# Sequence changes in an antibody Fv against ribosomal protein L7/L12

## Sequences and site

The target was the 50S ribosomal protein L7/L12 from a Clostridiaceae bacterium, part of the ribosomal stalk that helps recruit translation factors.

Target sequence: MSRQQKAAAANRNVYVEKESAESGMEKATLLKSGDNKIHVIKVIREFLGCGLKEAKDLVDNTPSVIKENISMKDALAIKAELEGLGATVEINKV

Starting antibody Fv, heavy and light variable domains: VH: QVQLQQSGAELVRPGTSVKISCKASGYNFTKKQMGWVKQRPGHGLEWIGDINIRFNTINYNEKFKGKATLTADTSSSTAYMQLSSLTSEDSAVYFCATTVGGKRYWGQGTTLTVSS VL: DIQMTQSSSSFSVSLGDRTTITCKASEDIDNQLAWFQQKPGNAPRLLISGASTLQTGVPSRFSGSGSGKDYTLSITSLQTEDVATYYCQQLYSLPFTFGGGTKLEIK

A model of the two together, with the target as the first chain:
Amino acid sequence: MSRQQKAAAANRNVYVEKESAESGMEKATLLKSGDNKIHVIKVIREFLGCGLKEAKDLVDNTPSVIKENISMKDALAIKAELEGLGATVEINKV
Amino acid sequence: QVQLQQSGAELVRPGTSVKISCKASGYNFTKKQMGWVKQRPGHGLEWIGDINIRFNTINYNEKFKGKATLTADTSSSTAYMQLSSLTSEDSAVYFCATTVGGKRYWGQGTTLTVSS
Amino acid sequence: DIQMTQSSSSFSVSLGDRTTITCKASEDIDNQLAWFQQKPGNAPRLLISGASTLQTGVPSRFSGSGSGKDYTLSITSLQTEDVATYYCQQLYSLPFTFGGGTKLEIK
Repeated sequence: MSRQQKAAAANRNVYVEKESAESGMEKATLLKSGDNKIHVIKVIREFLGCGLKEAKDLVDNTPSVIKENISMKDALAIKAELEGLGATVEINKV
Repeated sequence: QVQLQQSGAELVRPGTSVKISCKASGYNFTKKQMGWVKQRPGHGLEWIGDINIRFNTINYNEKFKGKATLTADTSSSTAYMQLSSLTSEDSAVYFCATTVGGKRYWGQGTTLTVSS
Repeated sequence: DIQMTQSSSSFSVSLGDRTTITCKASEDIDNQLAWFQQKPGNAPRLLISGASTLQTGVPSRFSGSGSGKDYTLSITSLQTEDVATYYCQQLYSLPFTFGGGTKLEIK
């Protein structure tokens, strides 16, 4: 295989083996849900791919861990979206 | 128009693996999730899992952990499901599905037959 | 896991009649329920989300109701194109389980 073919094969694996890359060293914690709980729940459901139960439990039991072992990019994305709704999110290295 | 095109039918032997593709068009693939559903005659529908391409999160039904592996390739707007260590219980129709603008869109289904 | 039970596996119904299909959850699912229609050889079609929200393009003769553990899909004035199998799915808690399905047939 050429060097470009090997690099392309490695790049295709970026979505296959994300967890093995160890790029996810961050933890996102919901400190306060704010006044817009319904929309915060909706964003958390989308982020986690979970049901209403799981998202409501996180929102109702703050401070709660949203997700561990995520990239800084993903942690900043969820923080920005939730804080735009009035929540408070903390990002820490795991 | 939103469209999900799945790979064609597969006839495979037990103990092998298969990779089913679901090519998306007509929406921003990188901002949505892709779900997978199994349908066997007499067993109805089973949710396998989903991959959220926007947030790089994957959820599996525990029943399918170790059986199914969900991936996506944003350069081709294609989601994949690999099924490993195939047995006759894996013979089914498999669907991919996504939600765009509040509407649910489905692939046409991929029939997998595992035959000794 | 939340078990979803559709008590009838099949019905025979006359054209123009009203029919209901039931779905019972093993625990309260807070209206987190979807109804799907599936015809042979086709993918499922979403009819109702959130127990009662009719999807765009679905005829108004379809409606959903219920709460807690008990949910119904109603079809008023049954048409020939409504002959299908109907499934419920809960979206309250992972894993997102389906009911066993109810097949409608014409008398």

Antibody residues carry the prefix H: (heavy chain) or L: (light chain), and residues without a prefix belong to the target. Numbering runs sequentially along each chain. Both the structures and the effects of the mutations were computed from models of the interface, not measured in the laboratory.

The modelled site centred on a target helix running through R45, E46, F47 and L48, the loop G49, C50 and G51, and a following helix with L52, K53, E54 and K56. K67, on a strand, lay at one side.

The heavy chain used CDR-H2. H:N52, H:T57 and H:N59 formed hydrogen bonds to the target backbone between E46 and G49, H:R54 made salt bridges with E46 and E81, and H:F55 lay against E46 and F47. The light chain used CDR-L1 and CDR-L3. L:D30 and L:Q32 both met L52, and L:Q32 also hydrogen-bonded to R45. In CDR-L3, L:Y92 paired backbone to backbone with L52 and K53, while L:L91, L:S93, L:L94 and L:F96 covered the ground from R45 to E54.

Each round below altered the current lead, which at the outset was the starting design.

## Round 1: L:Y92L

This mutation replaced a CDR-L3 tyrosine with leucine. L:Y92 paired with the backbone of L52 and K53, and its side chain rested against both residues.

The mutation was expected to hurt badly, and the starting design remained the current lead. L:L92 kept the backbone pairing and its contact with K53 but lost the one with L52. L:D30 also came away from L52, while H:T57 gained contact with F47. Leucine is smaller than tyrosine and not aromatic, which probably left L52 less well covered.

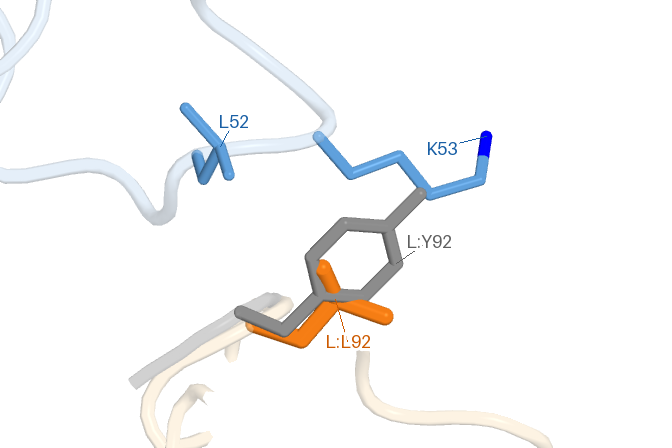
Close-up of L:Y92L with target residues L52 and K53; the old side chain is gray, the new one orange and the target blue. Only one of the repeated predictions is pictured each time, with dashes for its possible hydrogen bonds; the text goes by what most predictions agree on, which may be fewer bonds.

## Round 2: H:N56K

This mutation put a lysine in place of an asparagine in CDR-H2. H:N56 sat at the edge of the interface, with only slight contact to K18 and D74.

The change was expected to make no real difference, so it was not carried forward. In the model the antibody shifted on the target, and H:K56 reached Y15 and formed a salt bridge with D74. That new bridge brought no predicted gain, perhaps because it was offset by the shift elsewhere.

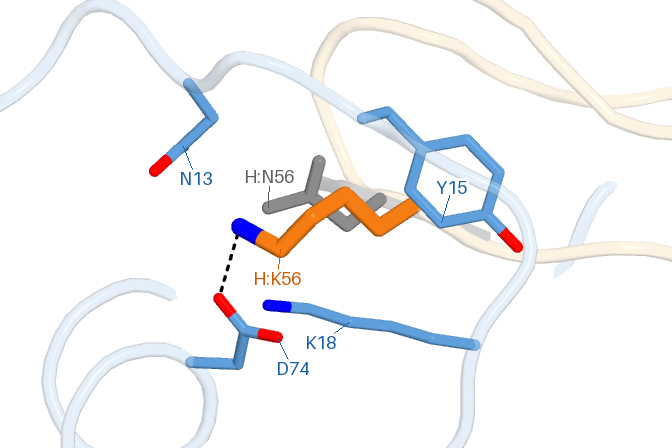
Close-up of H:N56K with target residues N13, Y15, K18 and D74.

## Round 3: L:D30L

Here a CDR-L1 aspartate became leucine. L:D30 lay against L52.

The mutation was expected to hurt badly, and the starting design stayed the current lead. The model gave no reliable placement for the variant, so its new contacts cannot be described. Leucine might have been thought a good partner for L52, so the old contact does not explain the result. Loss of the polar, charged group is one possible reason.

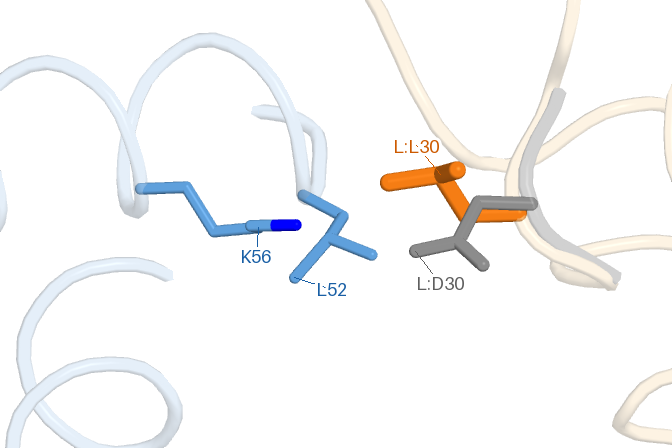
Close-up of L:D30L laid onto the earlier design's modelled position, with target residues L52 and K56.

## Round 4: L:D30Y

The same aspartate, in its contact with L52, was replaced by tyrosine, a much larger aromatic residue.

This too was expected to hurt, though less severely than leucine, and it was dropped. The antibody moved on the target, and L:Y30 held no lasting contact there. The bulk of tyrosine probably did not fit where the smaller aspartate had been.

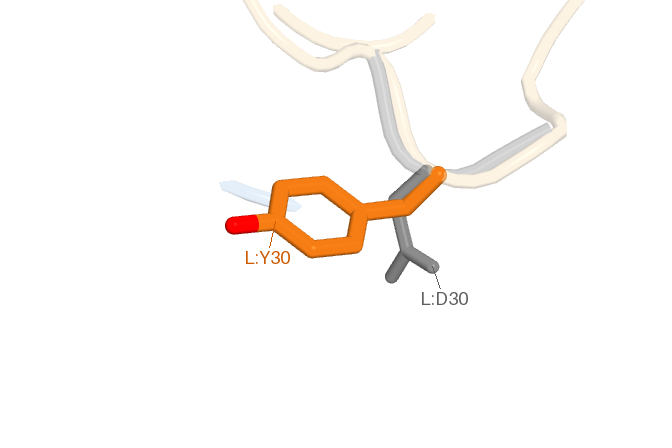
Close-up of L:D30Y with the old binder laid onto the new position; no target residue is close enough to be drawn.

## Round 5: H:F55K and L:Y92R

Two mutations were made together. H:F55, in CDR-H2, lay against E46 and F47. L:Y92, in CDR-L3, paired with the backbone of L52 and K53 and covered both with its side chain. Each aromatic residue gave way to a positively charged one.

The pair was expected to hurt badly, and neither mutation was kept. Neither new residue could be placed with confidence. The pair exchanged aromatic surface for positive charge, at L:92 right beside K53, and this is a plausible cause. The round cannot divide the blame.

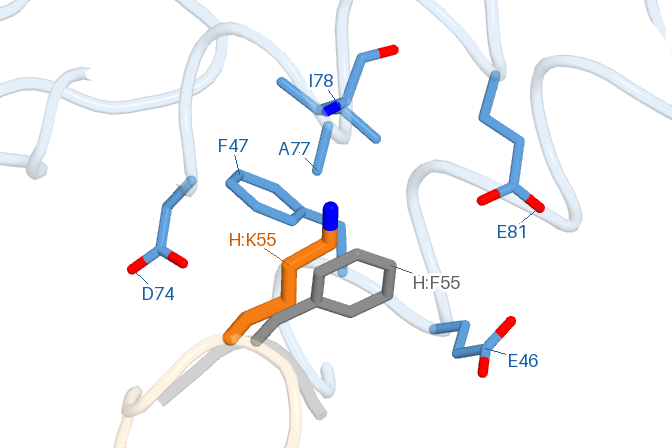
Close-up of H:F55K laid onto the earlier design's modelled position, with target residues E46, F47, D74, A77, I78 and E81.

## Round 6: H:K103R and L:Q32E

This round again combined two mutations. H:K103, in CDR-H3, had no lasting contact with the target. L:Q32, in CDR-L1, hydrogen-bonded to R45 and touched L52.

Together they were expected to help, and the double mutant became the current lead. H:R103 still made no lasting contact. L:E32 stayed against L52 and now formed a salt bridge with R45. Setting a negative charge opposite that arginine is a likely reason for the gain, but the two mutations were not tested apart.

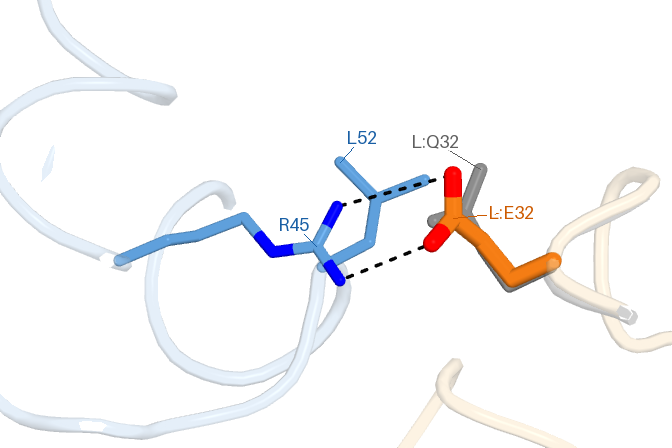
Close-up of L:Q32E with target residues R45 and L52.

## Round 7: H:R54K and L:Y92R

In the current lead, H:R54 of CDR-H2 made a salt bridge with E81, and L:Y92 kept its backbone pairing and side-chain contacts with L52 and K53. The first was changed to lysine and the second to arginine.

The combination was expected to hurt badly, leaving the lead from round 6 in place. No trustworthy position emerged for either new residue. H:R54K preserved the positive charge, whereas L:Y92R introduced one next to K53, so the second mutation is the more natural suspect. This round alone could not confirm it.

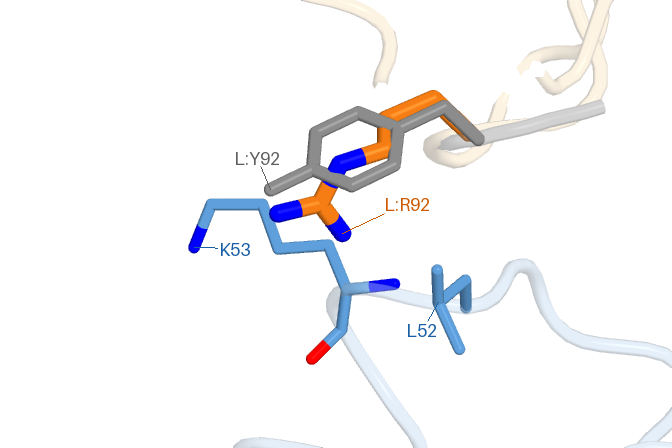
Close-up of L:Y92R with target residues L52 and K53.

## Round 8: L:D30E

This mutation lengthened the acidic side chain at L:30. In the current lead, L:D30 touched L52 and made a salt bridge with K56.

It was expected to help, and L:D30E was carried forward. L:E30 made the same kinds of contact with the same two residues, so the contacts themselves do not account for the gain. The extra length of glutamate may simply suit the distance to K56 better.

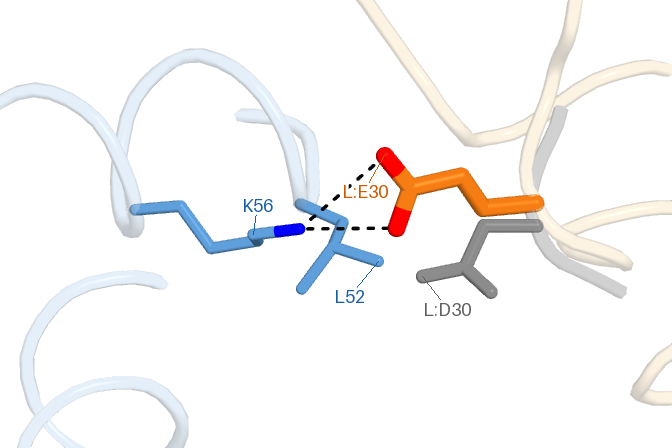
Close-up of L:D30E with target residues L52 and K56.

## Round 9: L:Y92R

Arginine was now tried at L:92 on its own. L:Y92 had its usual backbone pairing and side-chain contacts with L52 and K53.

By itself, the mutation was expected to hurt badly, and the current lead did not change. L:R92 retained the pairing and both side-chain contacts, but the neighbouring L:S93 lost its hydrogen bond to E54. Repulsion between arginine and K53 is a likely contributor. The result also shows that L:Y92R could have been enough to sink rounds 5 and 7, though it does not clear the mutations made alongside it.

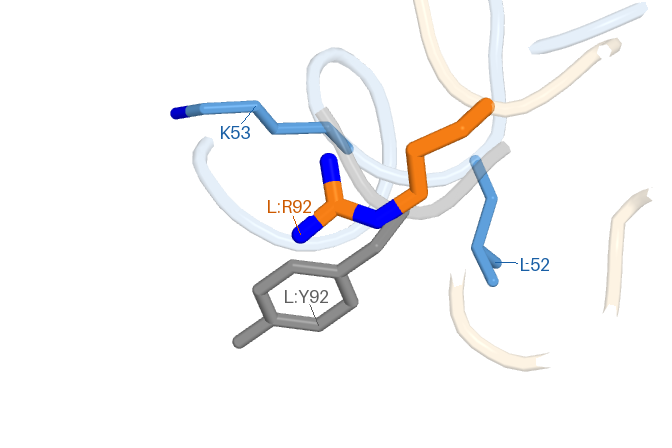
Close-up of L:Y92R with target residues L52 and K53.

## Round 10: L:E32L and L:L94P

Two light-chain positions changed together. L:E32 made a salt bridge with R45 and touched L52. L:L94, in CDR-L3, lay against C50 and hydrogen-bonded to E54 through its backbone.

The pair was expected to hurt badly, and both mutations were discarded. The model did not settle on a dependable arrangement for either residue. Leucine removed the negative charge facing R45, and proline restricts the backbone where L:L94 had used it. Either could have contributed.

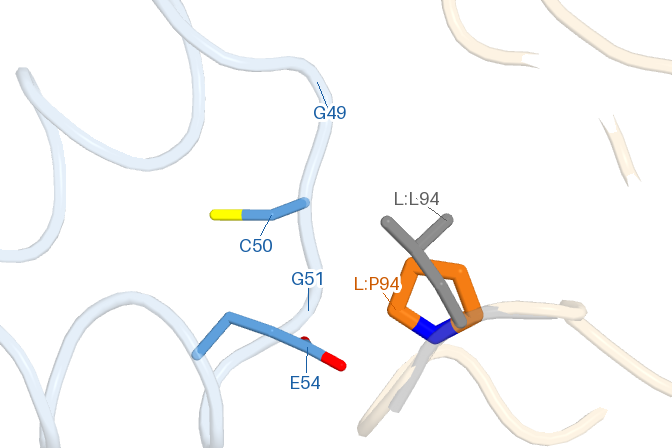
Close-up of L:L94P laid onto the earlier design's modelled position, with target residues G49, C50, G51 and E54.

## Round 11: L:Y92P

Proline was placed at L:92, where the tyrosine paired with the backbone of L52 and K53 and covered both residues.

This mutation was expected to hurt badly, and the current lead stood. The new residue had no reliable modelled position. Proline is rigid, offers less scope for backbone hydrogen bonding and lacks the aromatic ring, so it was probably a poor match for a position that used both backbone and side chain.

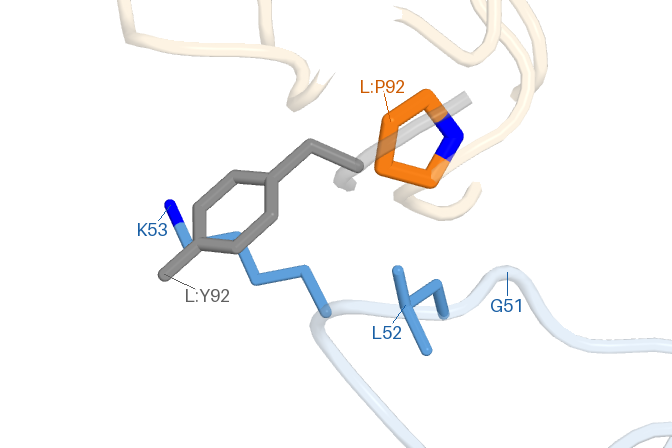
Close-up of L:Y92P with target residues G51, L52 and K53.

## Round 12: H:R54L and L:E32K

H:R54 made salt bridges with E46 and E81, and L:E32 made one with R45 while touching L52. The first became leucine, which is uncharged, and the second lysine, which reverses the charge.

Together they were expected to hurt badly, and neither was adopted. The antibody shifted on the target. H:L54 found no lasting contact, and L:K32 paired with E26 instead. H:T57 lost its contact with K67, and L:L91 its backbone hydrogen bond to R45. Both mutations gave up charges that had matched the target, a likely cause that cannot be split between them.

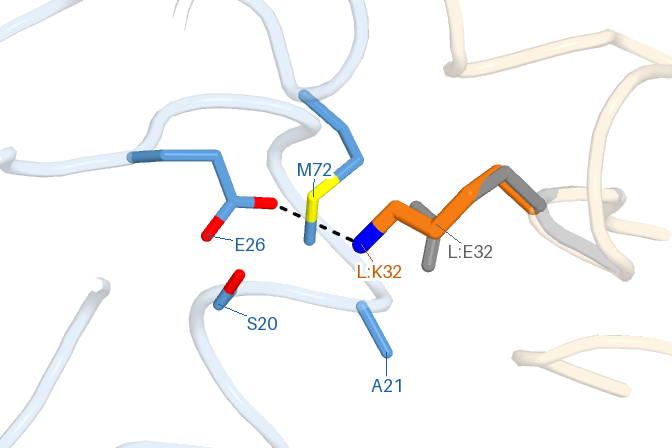
Close-up of L:E32K with the old binder laid onto the new position, and target residues S20, A21, E26 and M72.

## Round 13: H:R54K and H:F55L

Two neighbours in CDR-H2 were changed. H:R54 bridged to E46 and E81, and H:F55 lay against E46 and F47.

The pair was expected to hurt, and the lead from round 8 was retained. H:K54 kept the charge but held no lasting contact. H:L55 touched F47 and D74 and left E46, and H:T57 lost its hydrogen bond to the backbone of F47. Leucine's smaller, non-aromatic side chain may have covered F47 less well, but the two effects were not separated.

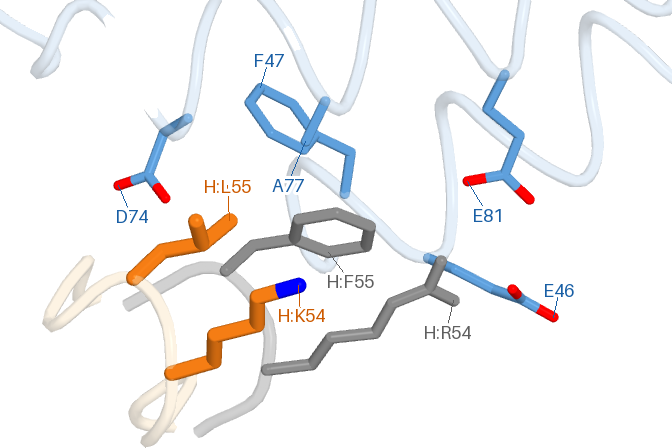
Close-up of H:F55L and H:R54K with target residues E46, F47, D74, A77 and E81.

## Round 14: L:E30I

Isoleucine replaced the glutamate at L:30, which touched L52 and made a salt bridge with K56.

The mutation was expected to hurt, so L:E30 was kept. L:I30 still met L52 but no longer engaged K56. A hydrophobic side chain has nothing polar to offer that lysine, which is the likely reason.

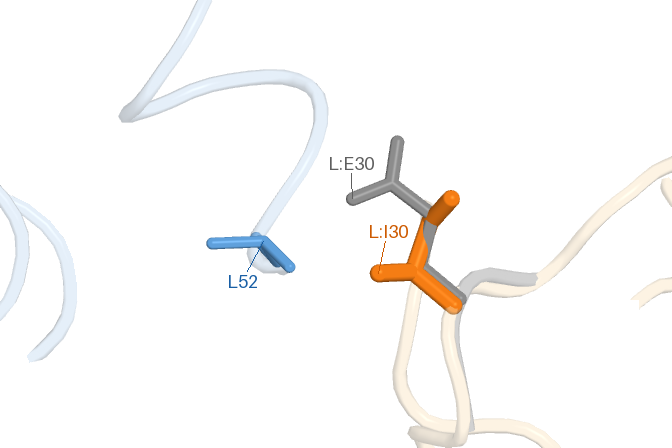
Close-up of L:E30I with the old binder laid onto the new position, and target residue L52.

## Round 15: H:F55G and L:L91V

H:F55, against E46 and F47, was cut back to glycine. L:L91, which hydrogen-bonded to R45 through its backbone, became valine.

The double mutant was expected to hurt, and the current lead went unchanged. The antibody shifted, and H:G55 had only marginal contact with F47 and K67. H:N52 gained a hydrogen bond to the backbone of F47, while H:T57 exchanged its earlier contacts for a hydrogen bond to K67. L:V91 kept the backbone bond to R45. Glycine has no side chain with which to cover F47, a probable cause, although L:L91V was not tested alone.

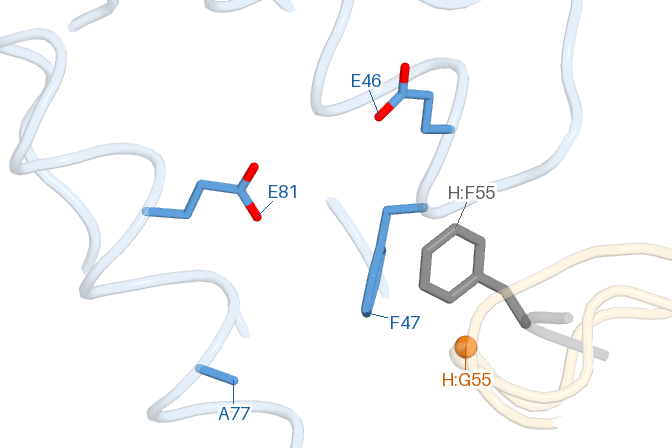
Close-up of H:F55G with target residues E46, F47, A77 and E81.

## Round 16: H:T57I

A CDR-H2 threonine was changed to isoleucine. H:T57 hydrogen-bonded to the backbone of F47 and lay against K67.

The mutation was expected to help, and it joined the current lead. H:I57 gave up the hydrogen bond but rested against F47, L48 and K67. H:N52 gained a hydrogen bond to the backbone of F47, and H:F55 moved from E46 towards D74 and A77. H:R54 lost both salt bridges, yet the design was still predicted to improve. The larger hydrophobic surface against F47 and L48 probably outweighed those losses.

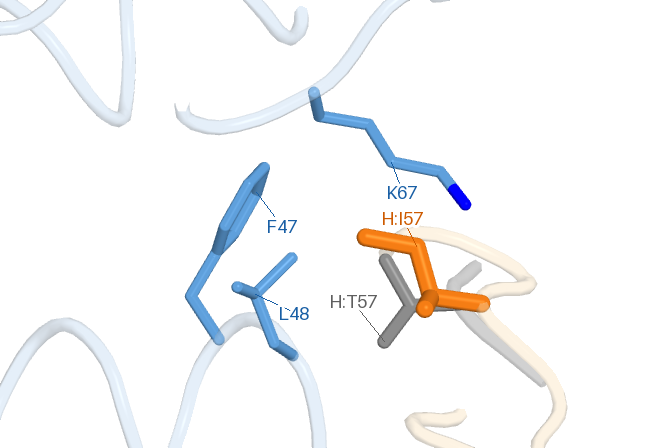
Close-up of H:T57I with target residues F47, L48 and K67.

## Round 17: L:E30Q

Glutamine replaced L:E30, which made a salt bridge with K56. The mutation removed the charge while keeping the length and polarity.

It was expected to have almost no effect, and the current lead was left as it was. L:Q30 made only light contact with L52 and K56. Since losing the salt bridge cost so little, length and polarity may matter more at L:30 than the negative charge itself.

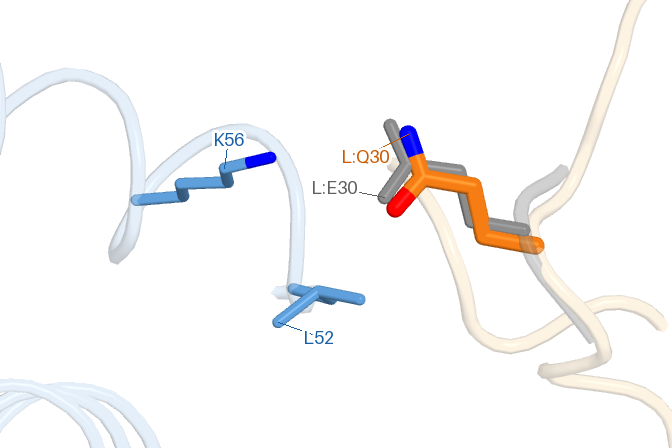
Close-up of L:E30Q with target residues L52 and K56.

## The best design

The best design overall was the lead from round 16, carrying H:T57I, H:K103R, L:D30E and L:Q32E. It was predicted to be far better than the starting design, with a confidently modelled interface.

Best design, heavy and light variable domains: VH: QVQLQQSGAELVRPGTSVKISCKASGYNFTKKQMGWVKQRPGHGLEWIGDINIRFNIINYNEKFKGKATLTADTSSSTAYMQLSSLTSEDSAVYFCATTVGGRRYWGQGTTLTVSS VL: DIQMTQSSSSFSVSLGDRTTITCKASEDIENELAWFQQKPGNAPRLLISGASTLQTGVPSRFSGSGSGKDYTLSITSLQTEDVATYYCQQLYSLPFTFGGGTKLEIK

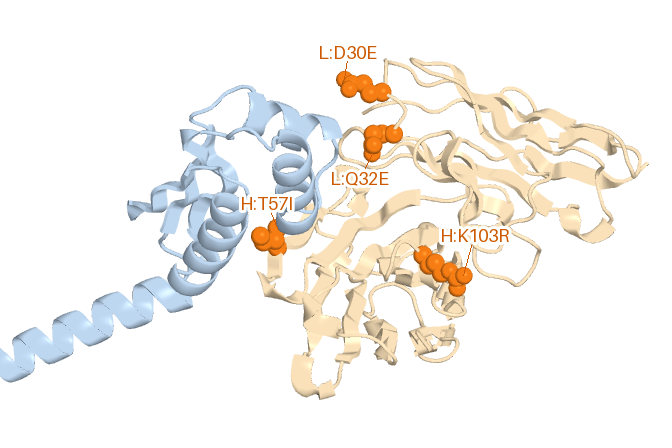
The whole final complex, with the target in pale blue, the binder in pale orange and the side chains that differ from the start as orange spheres.

## What this target wants from a binder

On the light-chain side, the predictions favor tyrosine at L:92, where it combines backbone pairing with side-chain cover over L52 and K53. Leucine, arginine and proline were each expected to hurt badly there on their own. Arginine kept the listed contacts of the tyrosine, so holding those contacts is not sufficient.

L:30 favors a long, polar side chain near K56. Glutamate was expected to improve on aspartate and glutamine to match glutamate, while leucine, isoleucine and tyrosine were all unfavorable. At L:32, facing R45, an acidic residue looks best, and leucine and lysine look like choices to avoid. Every test at that position came with a second mutation, so this lesson is less certain.

On the heavy-chain side, H:57 favors a hydrophobic residue such as isoleucine against F47 and L48. Phenylalanine appears to suit H:55, since lysine, leucine and glycine all appeared in weaker designs, but always with a partner mutation. The need for H:R54 is unclear: its replacements were never tested alone, and its salt bridges were absent from the best design. H:56 offered little, as a new salt bridge to D74 there brought no predicted benefit.

H:N52 and H:N59, which hydrogen-bond to the target backbone, were never changed, and keeping them is the cautious choice. The same holds for L:S93 and L:F96. Taken together, the predictions favor hydrophobic cover over F47 and L48, polar or acidic side chains towards R45 and K56, and no added positive charge beside K53.